Nanobody variants against the surface antigen domain-containing protein from Rhodobium

The target is the surface antigen domain-containing protein from Rhodobium, possibly one domain of it: MTIRHHPFATALLVAASLGLAGCSGEPDEDDMEEALRRDPMMSRLAEVTANQPVPQGRETTAEAYLDSLSVNKSGCAEARGAPGYVCDFKMTIGTNRSNMRSDRPGKGRFFQADDGWTYQEMR
The starting nanobody, with both chains numbered sequentially from the first residue shown: QVQLVESGGGSAQPGGSLRLSCAVSGSTRGVKEAGWFRQAPGKQRELVARISKRRKKTNYADSVKGRFTISRDNGWNTVYLQSNSLKPEDSAVYYCNVRAFDPDTFGTEDYWGQGTQVTVSS

Predicted starting complex, target first:
Amino acid sequence: MTIRHHPFATALLVAASLGLAGCSGEPDEDDMEEALRRDPMMSRLAEVTANQPVPQGRETTAEAYLDSLSVNKSGCAEARGAPGYVCDFKMTIGTNRSNMRSDRPGKGRFFQADDGWTYQEMR
Amino acid sequence: QVQLVESGGGSAQPGGSLRLSCAVSGSTRGVKEAGWFRQAPGKQRELVARISKRRKKTNYADSVKGRFTISRDNGWNTVYLQSNSLKPEDSAVYYCNVRAFDPDTFGTEDYWGQGTQVTVSS
Repeated sequence: MTIRHHPFATALLVAASLGLAGCSGEPDEDDMEEALRRDPMMSRLAEVTANQPVPQGRETTAEAYLDSLSVNKSGCAEARGAPGYVCDFKMTIGTNRSNMRSDRPGKGRFFQADDGWTYQEMR
Repeated sequence: QVQLVESGGGSAQPGGSLRLSCAVSGSTRGVKEAGWFRQAPGKQRELVARISKRRKKTNYADSVKGRFTISRDNGWNTVYLQSNSLKPEDSAVYYCNVRAFDPDTFGTEDYWGQGTQVTVSS
């Protein structure tokens, strides 16, 4: 039996309406993961990686590789001259058994576009 | 490597409410989505509600739309099902499900709780 999973989501973030959980309009870690997952460089990396077997001969998919993505938010400040927030973060992607899994610092602008949170790398 | 424990089940009158909780232990960094399923005697397990991390999207079975609300805390340590306007047909064992990345298998896996009984008087 296959339990159907719904891989897509449409998020409408209305921080000021009913969600009074202290949301300041900054992206949270889930929003940042969404944005990074949609980054074209991340998508290309996932596709390249998906064709490499893991050490035990298991194949992976681009989706499985992207599912390993994790973000720790360090902080955000409002962007200057552009919408959104410039955030510092650490991210990991891949597994402990590959050279691609590490905590890596990142910095960039996160903003909401019509189709979701979007990331623009800085530096 | 998550473990799930449901609570908040029990008996209710028609039109009543119950709030189900699913405590998620272990590392929640890999959680991709969570859901509630139910199984009545002699029936197959069916989806009730789902909430995904990506785009924070929710999805509901037609039979519960407008009556049930799925939610979770910011860390995905607890997943809730607020079940309002209960009907006798809602009687079932309710199961929490989490889909989470498991670094041991290098894939996203389904995890299940042991279930909590909801009984609505007829």
Every structure and binding effect described here is a computed prediction, and none has been measured.

The first variant changes lysine 53 to asparagine in the second CDR loop and arginine 99 to asparagine in the third. In the starting template neither residue has a reliably modelled position, so their old contacts can't be named. The variant is inferior by the score, and the template stays. The new asparagines aren't placed reliably either. Both substitutions remove a positive charge, which may matter because the target has a strongly acidic stretch near its start, but the pair can't be separated.

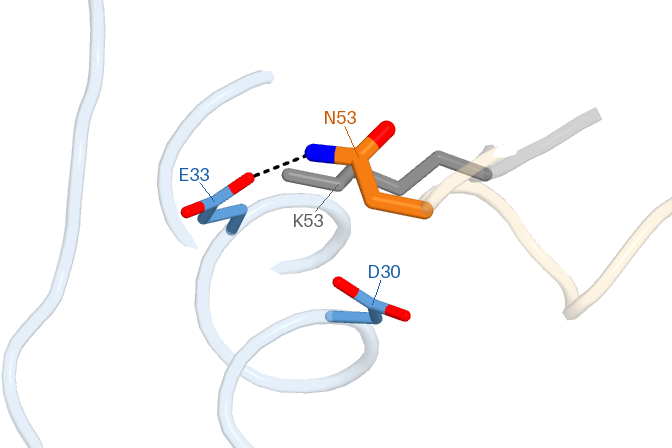
Close-up of lysine 53 to asparagine, with the old side chain in gray, the new one in orange and target residues Asp30 and Glu33 in blue. Throughout, dashed lines are the polar contacts of just the one model drawn; a bond that most other predictions lack is treated as absent in the text.

Next comes phenylalanine 106 to glutamine, in the third CDR loop. The template gives no dependable contacts for the phenylalanine. Computed binding stays about level, so the substitution isn't carried forward. Gln106 is now modelled with a hydrogen bond to target Thr95 and lies against Thr95 and Arg97. A polar side chain seems to be tolerated here, though these contacts alone bring no predicted gain.

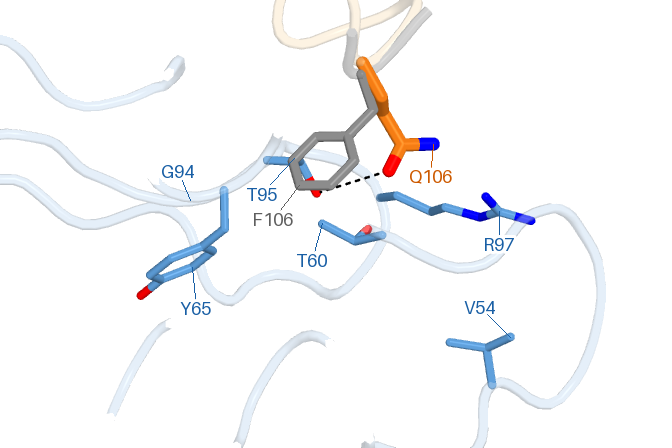
Close-up of phenylalanine 106 to glutamine, with target residues including Thr60, Thr95 and Arg97.

The same position is tried with leucine, alongside threonine 108 to proline, also in the third CDR loop. Again the old contacts are unresolved. This variant is expected to reduce affinity, and the template is kept. Neither new residue is placed with confidence, so the contacts don't explain the drop. Leucine can't hydrogen bond through its side chain and proline restricts the backbone; either could contribute.

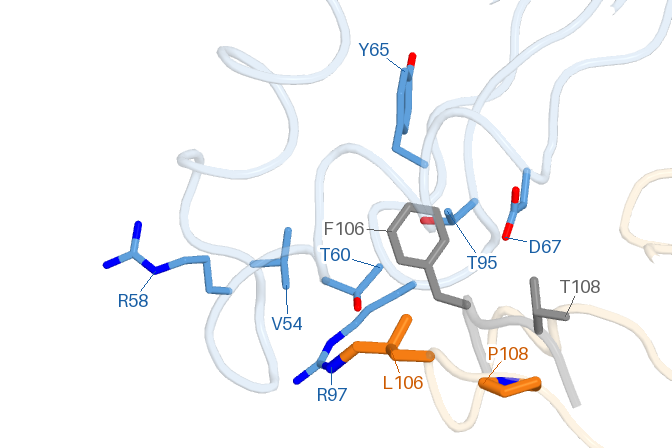
Close-up of phenylalanine 106 to leucine and threonine 108 to proline, with target residues including Thr60, Asp67, Thr95 and Arg97.

Two tyrosines follow: arginine 29 to tyrosine in the first CDR loop and phenylalanine 101 to tyrosine in the third. Neither original residue has a trustworthy modelled contact. The result is a poorer predicted binder, and the template doesn't change. The tyrosines have no reliable placement. Losing the positive charge at 29 is one possible cause, but the two substitutions were made together.

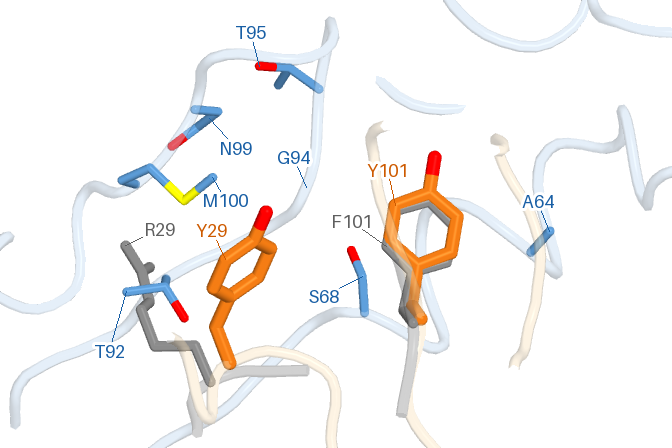
Close-up of arginine 29 to tyrosine and phenylalanine 101 to tyrosine, with the old binder laid onto the new pose and target residues including Ala64, Ser68, Gly94 and Thr95.

Another pair joins lysine 32 to arginine, in the first CDR loop, with arginine 55 to valine, in the second. The template's contacts at both sites are uncertain. Computed binding goes down, and the variant is set aside. The new side chains are no better resolved. The first substitution keeps its positive charge while the second loses one, so the valine is the likelier problem, though nothing here isolates it.

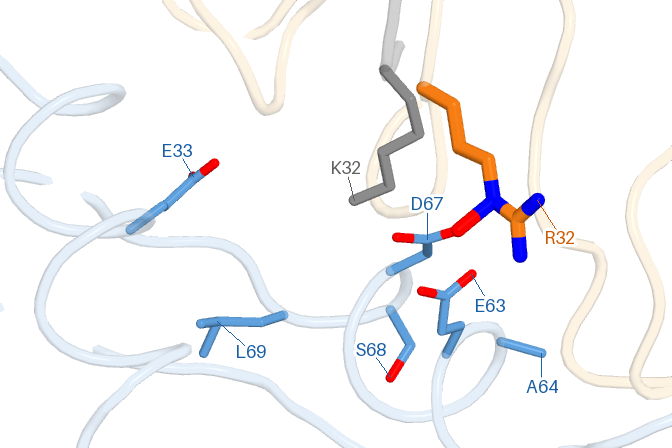
Close-up of lysine 32 to arginine, with target residues including Glu33, Glu63, Asp67 and Ser68.

Phenylalanine 101, in the third CDR loop, is now changed alone, to leucine. Its contacts in the template remain undefined. By the score the two designs are nearly equal, and the template is retained. Leu101 is modelled against target Asp67 and Ser68. Both of those residues are polar, so a greasy side chain probably gains little from them.

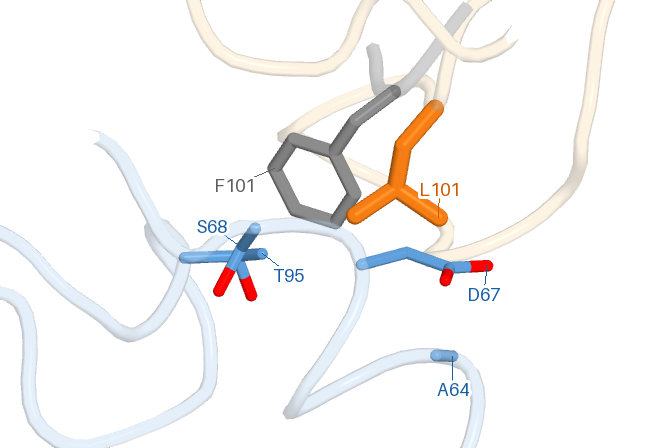
Close-up of phenylalanine 101 to leucine, with target residues Ala64, Asp67, Ser68 and Thr95.

The next variant combines lysine 57 to isoleucine, in the second CDR loop, with phenylalanine 101 to lysine. No old contact can be assigned at either position. It is inferior by the score and goes no further. Ile57 and Lys101 both lack a dependable placement, so the contacts give no reason, and the loss can't be assigned to one substitution.

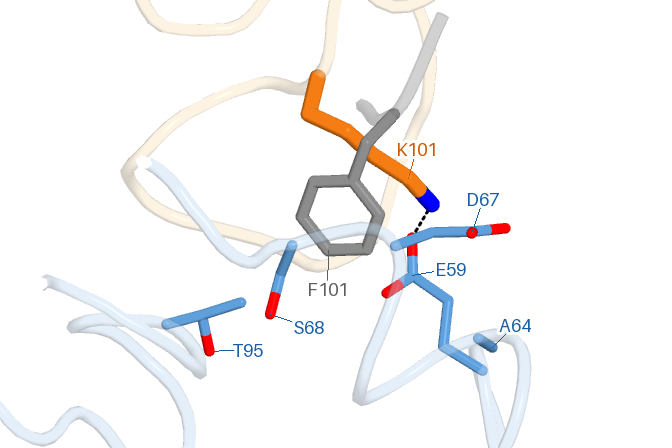
Close-up of phenylalanine 101 to lysine, with target residues including Glu59, Ala64, Asp67 and Ser68.

Position 101 is changed once more, from phenylalanine to glutamine, with nothing else altered. The template still shows no reliable contact for the phenylalanine. This variant is superior by the score and becomes the new template. Gln101 is modelled with its side chain hydrogen bonded to the backbone of target Ala64 and Ser68, while resting against Asp67 and Ser68. An uncharged amide can form hydrogen bonds that phenylalanine and leucine side chains can't, which likely accounts for the gain.

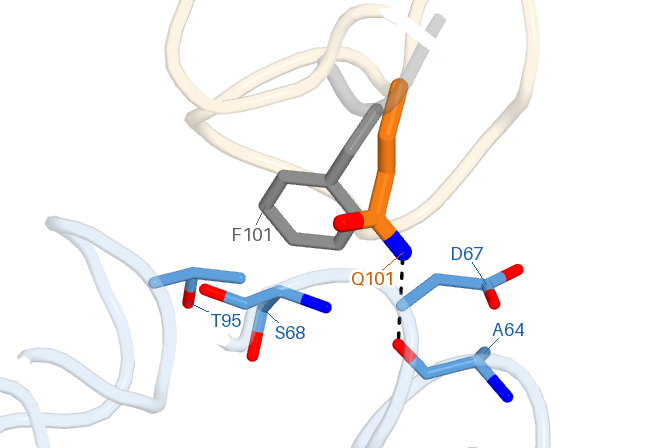
Close-up of phenylalanine 101 to glutamine, with target residues Ala64, Asp67, Ser68 and Thr95.

With Gln101 in place, proline 103 is changed to leucine and phenylalanine 106 to glutamine, both in the third CDR loop. Pro103 shares a backbone-to-backbone hydrogen bond with target Asn96, and Phe106 lies against Thr60, Ala64, Tyr65, Ser68, Gly94 and Thr95. The variant is expected to enhance affinity, and both substitutions are carried forward. Leu103 keeps the Asn96 bond and adds contact with Thr95. Gln106 hydrogen bonds to Thr60, Thr95 and the backbone of Glu59. The binder also shifts on the target, and Arg54 loses its salt bridge with Glu34. The added polar contacts at 106 probably help, but the pair shares the credit.

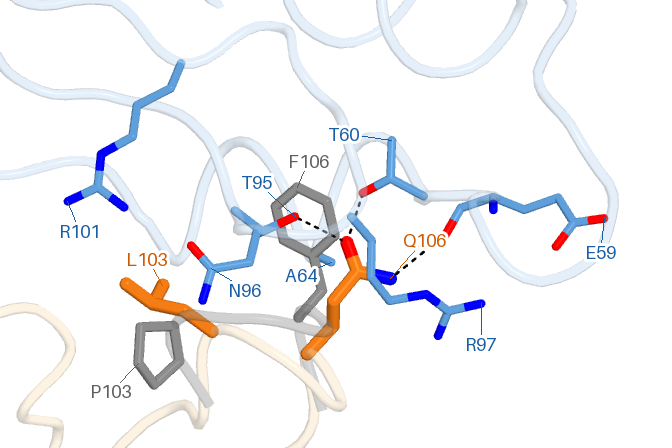
Close-up of proline 103 to leucine and phenylalanine 106 to glutamine, with target residues including Glu59, Thr60, Thr95 and Asn96.

Lysine 32 to histidine is then paired with aspartate 104 to asparagine. In the template, Lys32 in the first CDR loop forms a salt bridge with target Asp67, and Asp104 in the third hydrogen bonds to Asn96. Computed binding falls sharply, and the template is unchanged. Neither new residue has a reliable position. Asparagine removes the negative charge at 104, and histidine is at best a weaker positive partner for Asp67, but their shares can't be divided.

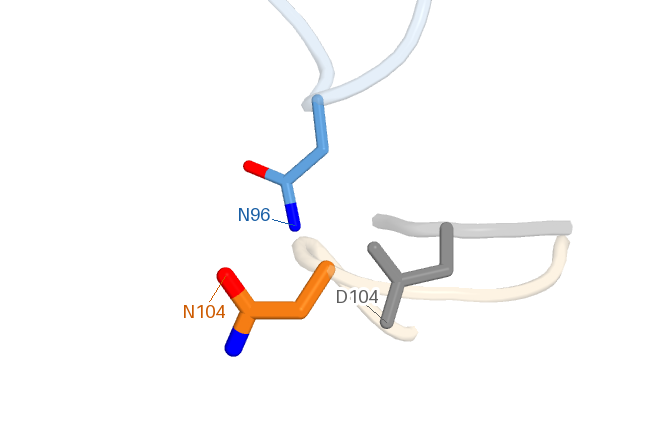
Close-up of aspartate 104 to asparagine, with the variant laid onto the earlier design's pose and target residue Asn96.

Lysine 53 to arginine is a single, charge-preserving substitution in the second CDR loop. Lys53 forms salt bridges with target Asp30 and Glu33 and lies against Asp30. The variant is a much poorer predicted binder, so lysine stays. Arg53 keeps the Asp30 contacts but loses the salt bridge with Glu33. That loss may be part of the reason, though it seems small beside so large a drop.

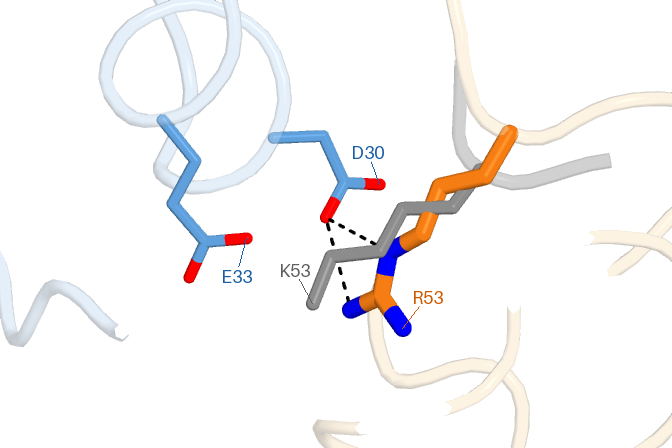
Close-up of lysine 53 to arginine, with target residues Asp30 and Glu33.

Aspartate 104 to histidine tests this third-loop position alone. As before, Asp104 hydrogen bonds to target Asn96 and sits against it. Affinity is expected to be greatly reduced, and aspartate is kept. His104 has no dependable placement. The substitution takes away a negative charge and adds a bulkier ring, either of which could disturb the site.

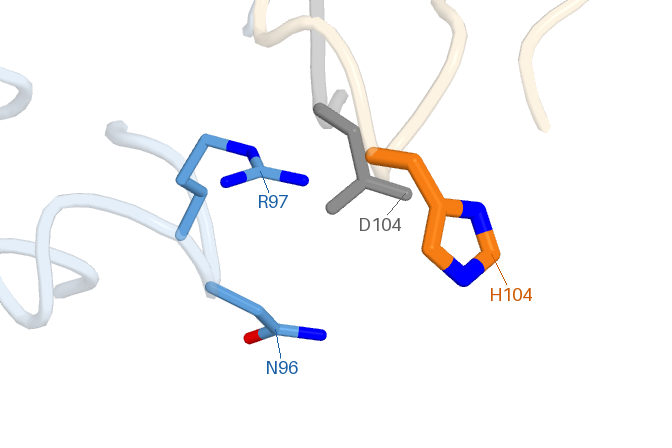
Close-up of aspartate 104 to histidine, with target residues Asn96 and Arg97.

Now arginine 55 to isoleucine, in the second CDR loop, is combined with aspartate 104 to tryptophan. Arg55 hydrogen bonds to the backbone of target Asp115, and Asp104 to Asn96. This variant is far inferior by the score, and it is dropped. Both replacements are poorly resolved in the model. Each swaps a charged side chain for a mostly nonpolar one, which probably suits this polar surface badly, but the two effects are entangled.

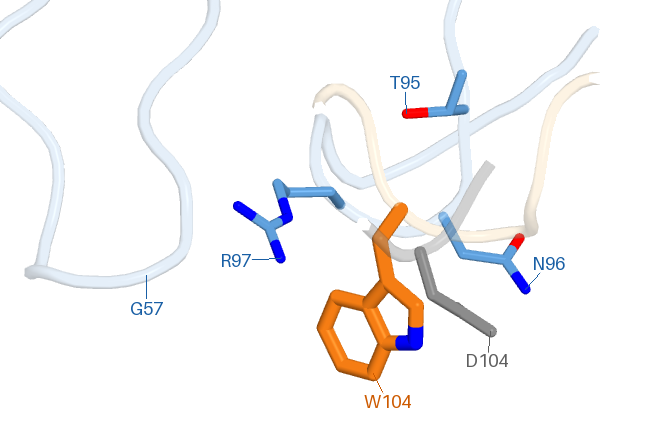
Close-up of aspartate 104 to tryptophan, with target residues Gly57, Thr95, Asn96 and Arg97.

In the first CDR loop, arginine 29 is changed to lysine and glycine 30 to glutamine. Arg29 hydrogen bonds to the backbone of target Ser68 and Gly94 and touches Ser68 and Ser70, but it lies close to the target's own Arg101. Gly30 makes only slight contact with Asp67. The variant is a better predicted binder and becomes the template. Lys29 now forms a salt bridge with Glu29, hydrogen bonds to Asn72 and the backbone of Val71, and touches Ser70. Gln30 adds only marginal contact with Ser68 and Ser70. Lys32 trades its salt bridge with Asp67 for a hydrogen bond to that residue's backbone, and Arg72 loses one with Asp28. Exchanging a like-charged neighbor for an acidic partner is a plausible reason, though the substitutions aren't separated.

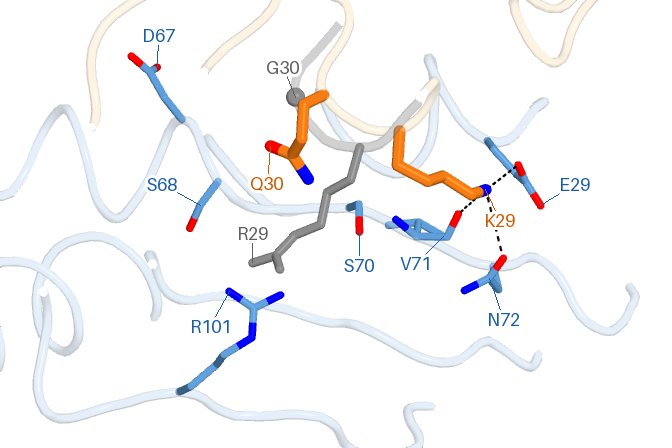
Close-up of arginine 29 to lysine and glycine 30 to glutamine, with target residues including Glu29, Ser70, Asn72 and Arg101.

Serine 52 to glutamate and arginine 54 to isoleucine come next, both in the second CDR loop. Ser52 has no steady target contact, while Arg54 lies against target Arg37, a residue of like charge. Predicted binding is about the same, and the template is kept. Glu52 still reaches nothing steadily, and Ile54 now touches Glu34. Nearby, Lys32 regains its Asp67 salt bridge and Arg72 its Asp28 one, while Lys53 loses its salt bridge with Asp30. These gains and losses may roughly cancel.

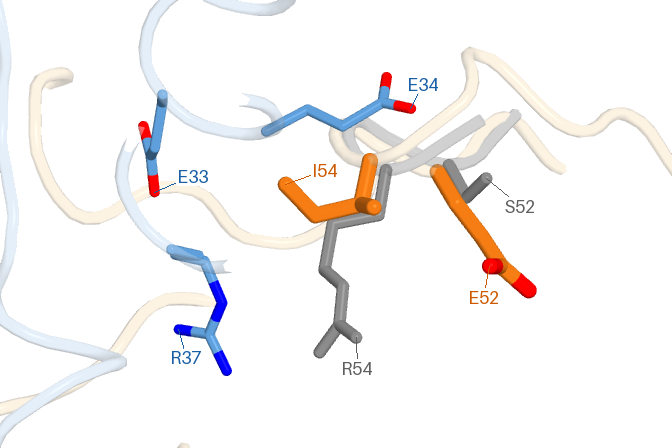
Close-up of arginine 54 to isoleucine and serine 52 to glutamate, with target residues Glu33, Glu34 and Arg37.

Leucine 103 to valine trims one side chain in the third CDR loop. Leu103 touches target Thr95 and shares a backbone-to-backbone hydrogen bond with Asn96. Computed binding drops by a large margin, and leucine remains. Val103 keeps the backbone bond but loses the Thr95 contact, and Gln106 no longer touches Ala64. The smaller side chain probably fills this spot less well.

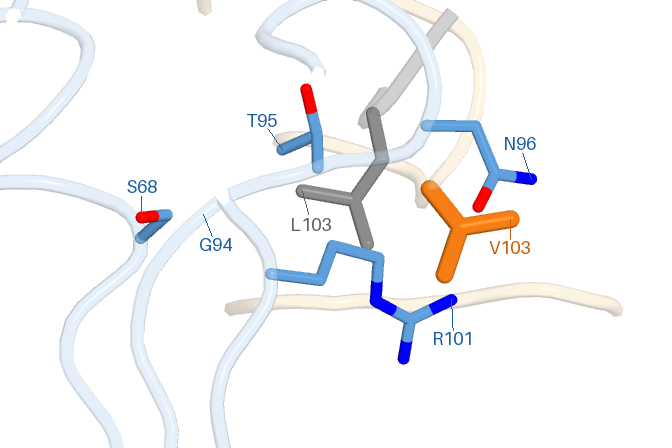
Close-up of leucine 103 to valine, with target residues including Ser68, Gly94, Thr95 and Asn96.

The following variant joins arginine 54 to phenylalanine with aspartate 104 to serine. Arg54 sits beside the like-charged target Arg37, and Asp104 hydrogen bonds to Asn96. The variant is inferior by the score and isn't adopted. Phe54 gains contact with Glu33 and Glu34 while keeping Arg37. Ser104 retains a hydrogen bond to Asn96, and its backbone forms another with Arg97. Elsewhere, Lys53 loses its Asp30 salt bridge while Lys32 regains one with Asp67. Losing the negative charge at 104 may outweigh the new contacts, but the pairing leaves that open.

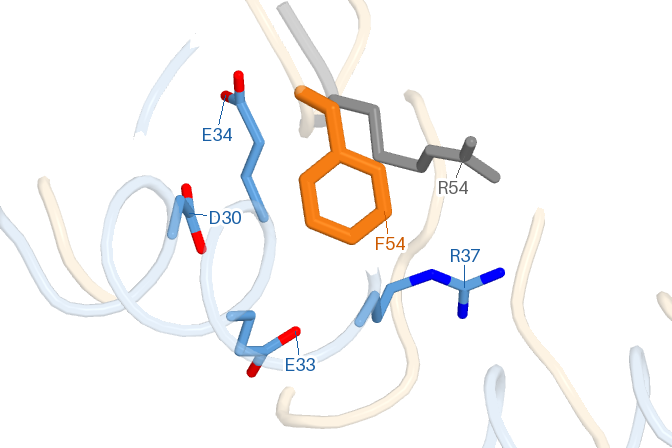
Close-up of arginine 54 to phenylalanine, with target residues Asp30, Glu33, Glu34 and Arg37.

Arginine 55 to serine and leucine 103 to isoleucine are made together. Arg55 forms a salt bridge with target Glu34 and hydrogen bonds to the backbone of Asp115; Leu103 touches Thr95 and shares the backbone bond with Asn96. Affinity is expected to fall steeply, and the template stands. Neither new residue is placed reliably. Serine can't replace arginine's charge, which likely hurts, but the isoleucine may contribute too.

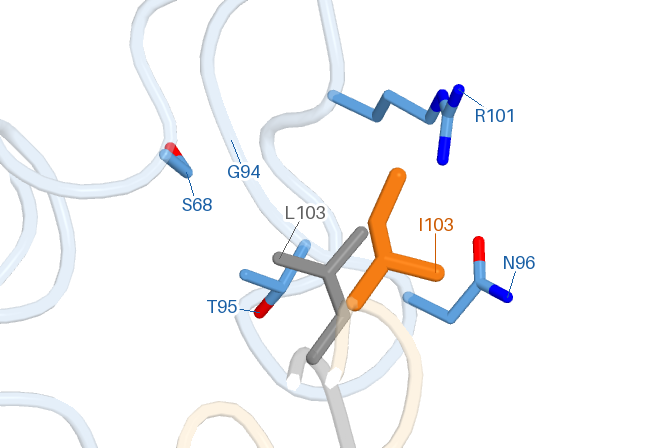
Close-up of leucine 103 to isoleucine, with target residues including Ser68, Gly94, Thr95 and Asn96.

The best design overall carries lysine 29, glutamine 30, glutamine 101, leucine 103 and glutamine 106. It is a far better predicted binder than the starting nanobody, although its modelled interface earns only moderate confidence: QVQLVESGGGSAQPGGSLRLSCAVSGSTKQVKEAGWFRQAPGKQRELVARISKRRKKTNYADSVKGRFTISRDNGWNTVYLQSNSLKPEDSAVYYCNVRAQDLDTQGTEDYWGQGTQVTVSS

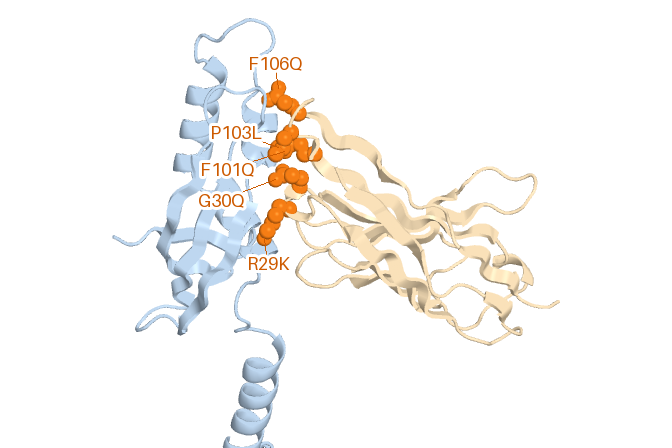
The whole final complex, with the target in pale blue, the binder in pale orange and the side chains that differ from the start as orange spheres.

What this target wants, as far as the predictions go, is positive charge facing its acidic helix and polar, well-fitted side chains in the third CDR loop. They favor lysine at 53, near target Asp30 and Glu33, where even arginine does much worse. Arginine at 55 pairs with Glu34, and every variant that loses it scores lower, though always alongside another substitution. Lysine at 29 suits Glu29 and Asn72, with glutamine 30 sharing the credit. Lysine is also the safer choice at 32, beside Asp67, on less certain evidence. Position 54 looks more permissive.

In the third loop, glutamine at 101 has the clearest support, since it was tested alone and reaches the backbone of Ala64 and Ser68. Glutamine at 106 suits Thr60 and Thr95, but its gain appears only together with leucine 103. That leucine should stay, because valine alone costs a great deal. Aspartate at 104, next to Asn96, should stay too: histidine alone is far worse, and asparagine, tryptophan and serine all appear in weaker variants. The predictions advise against removing charge from 53, 55 or 104, and against assuming that a similar side chain will serve equally well.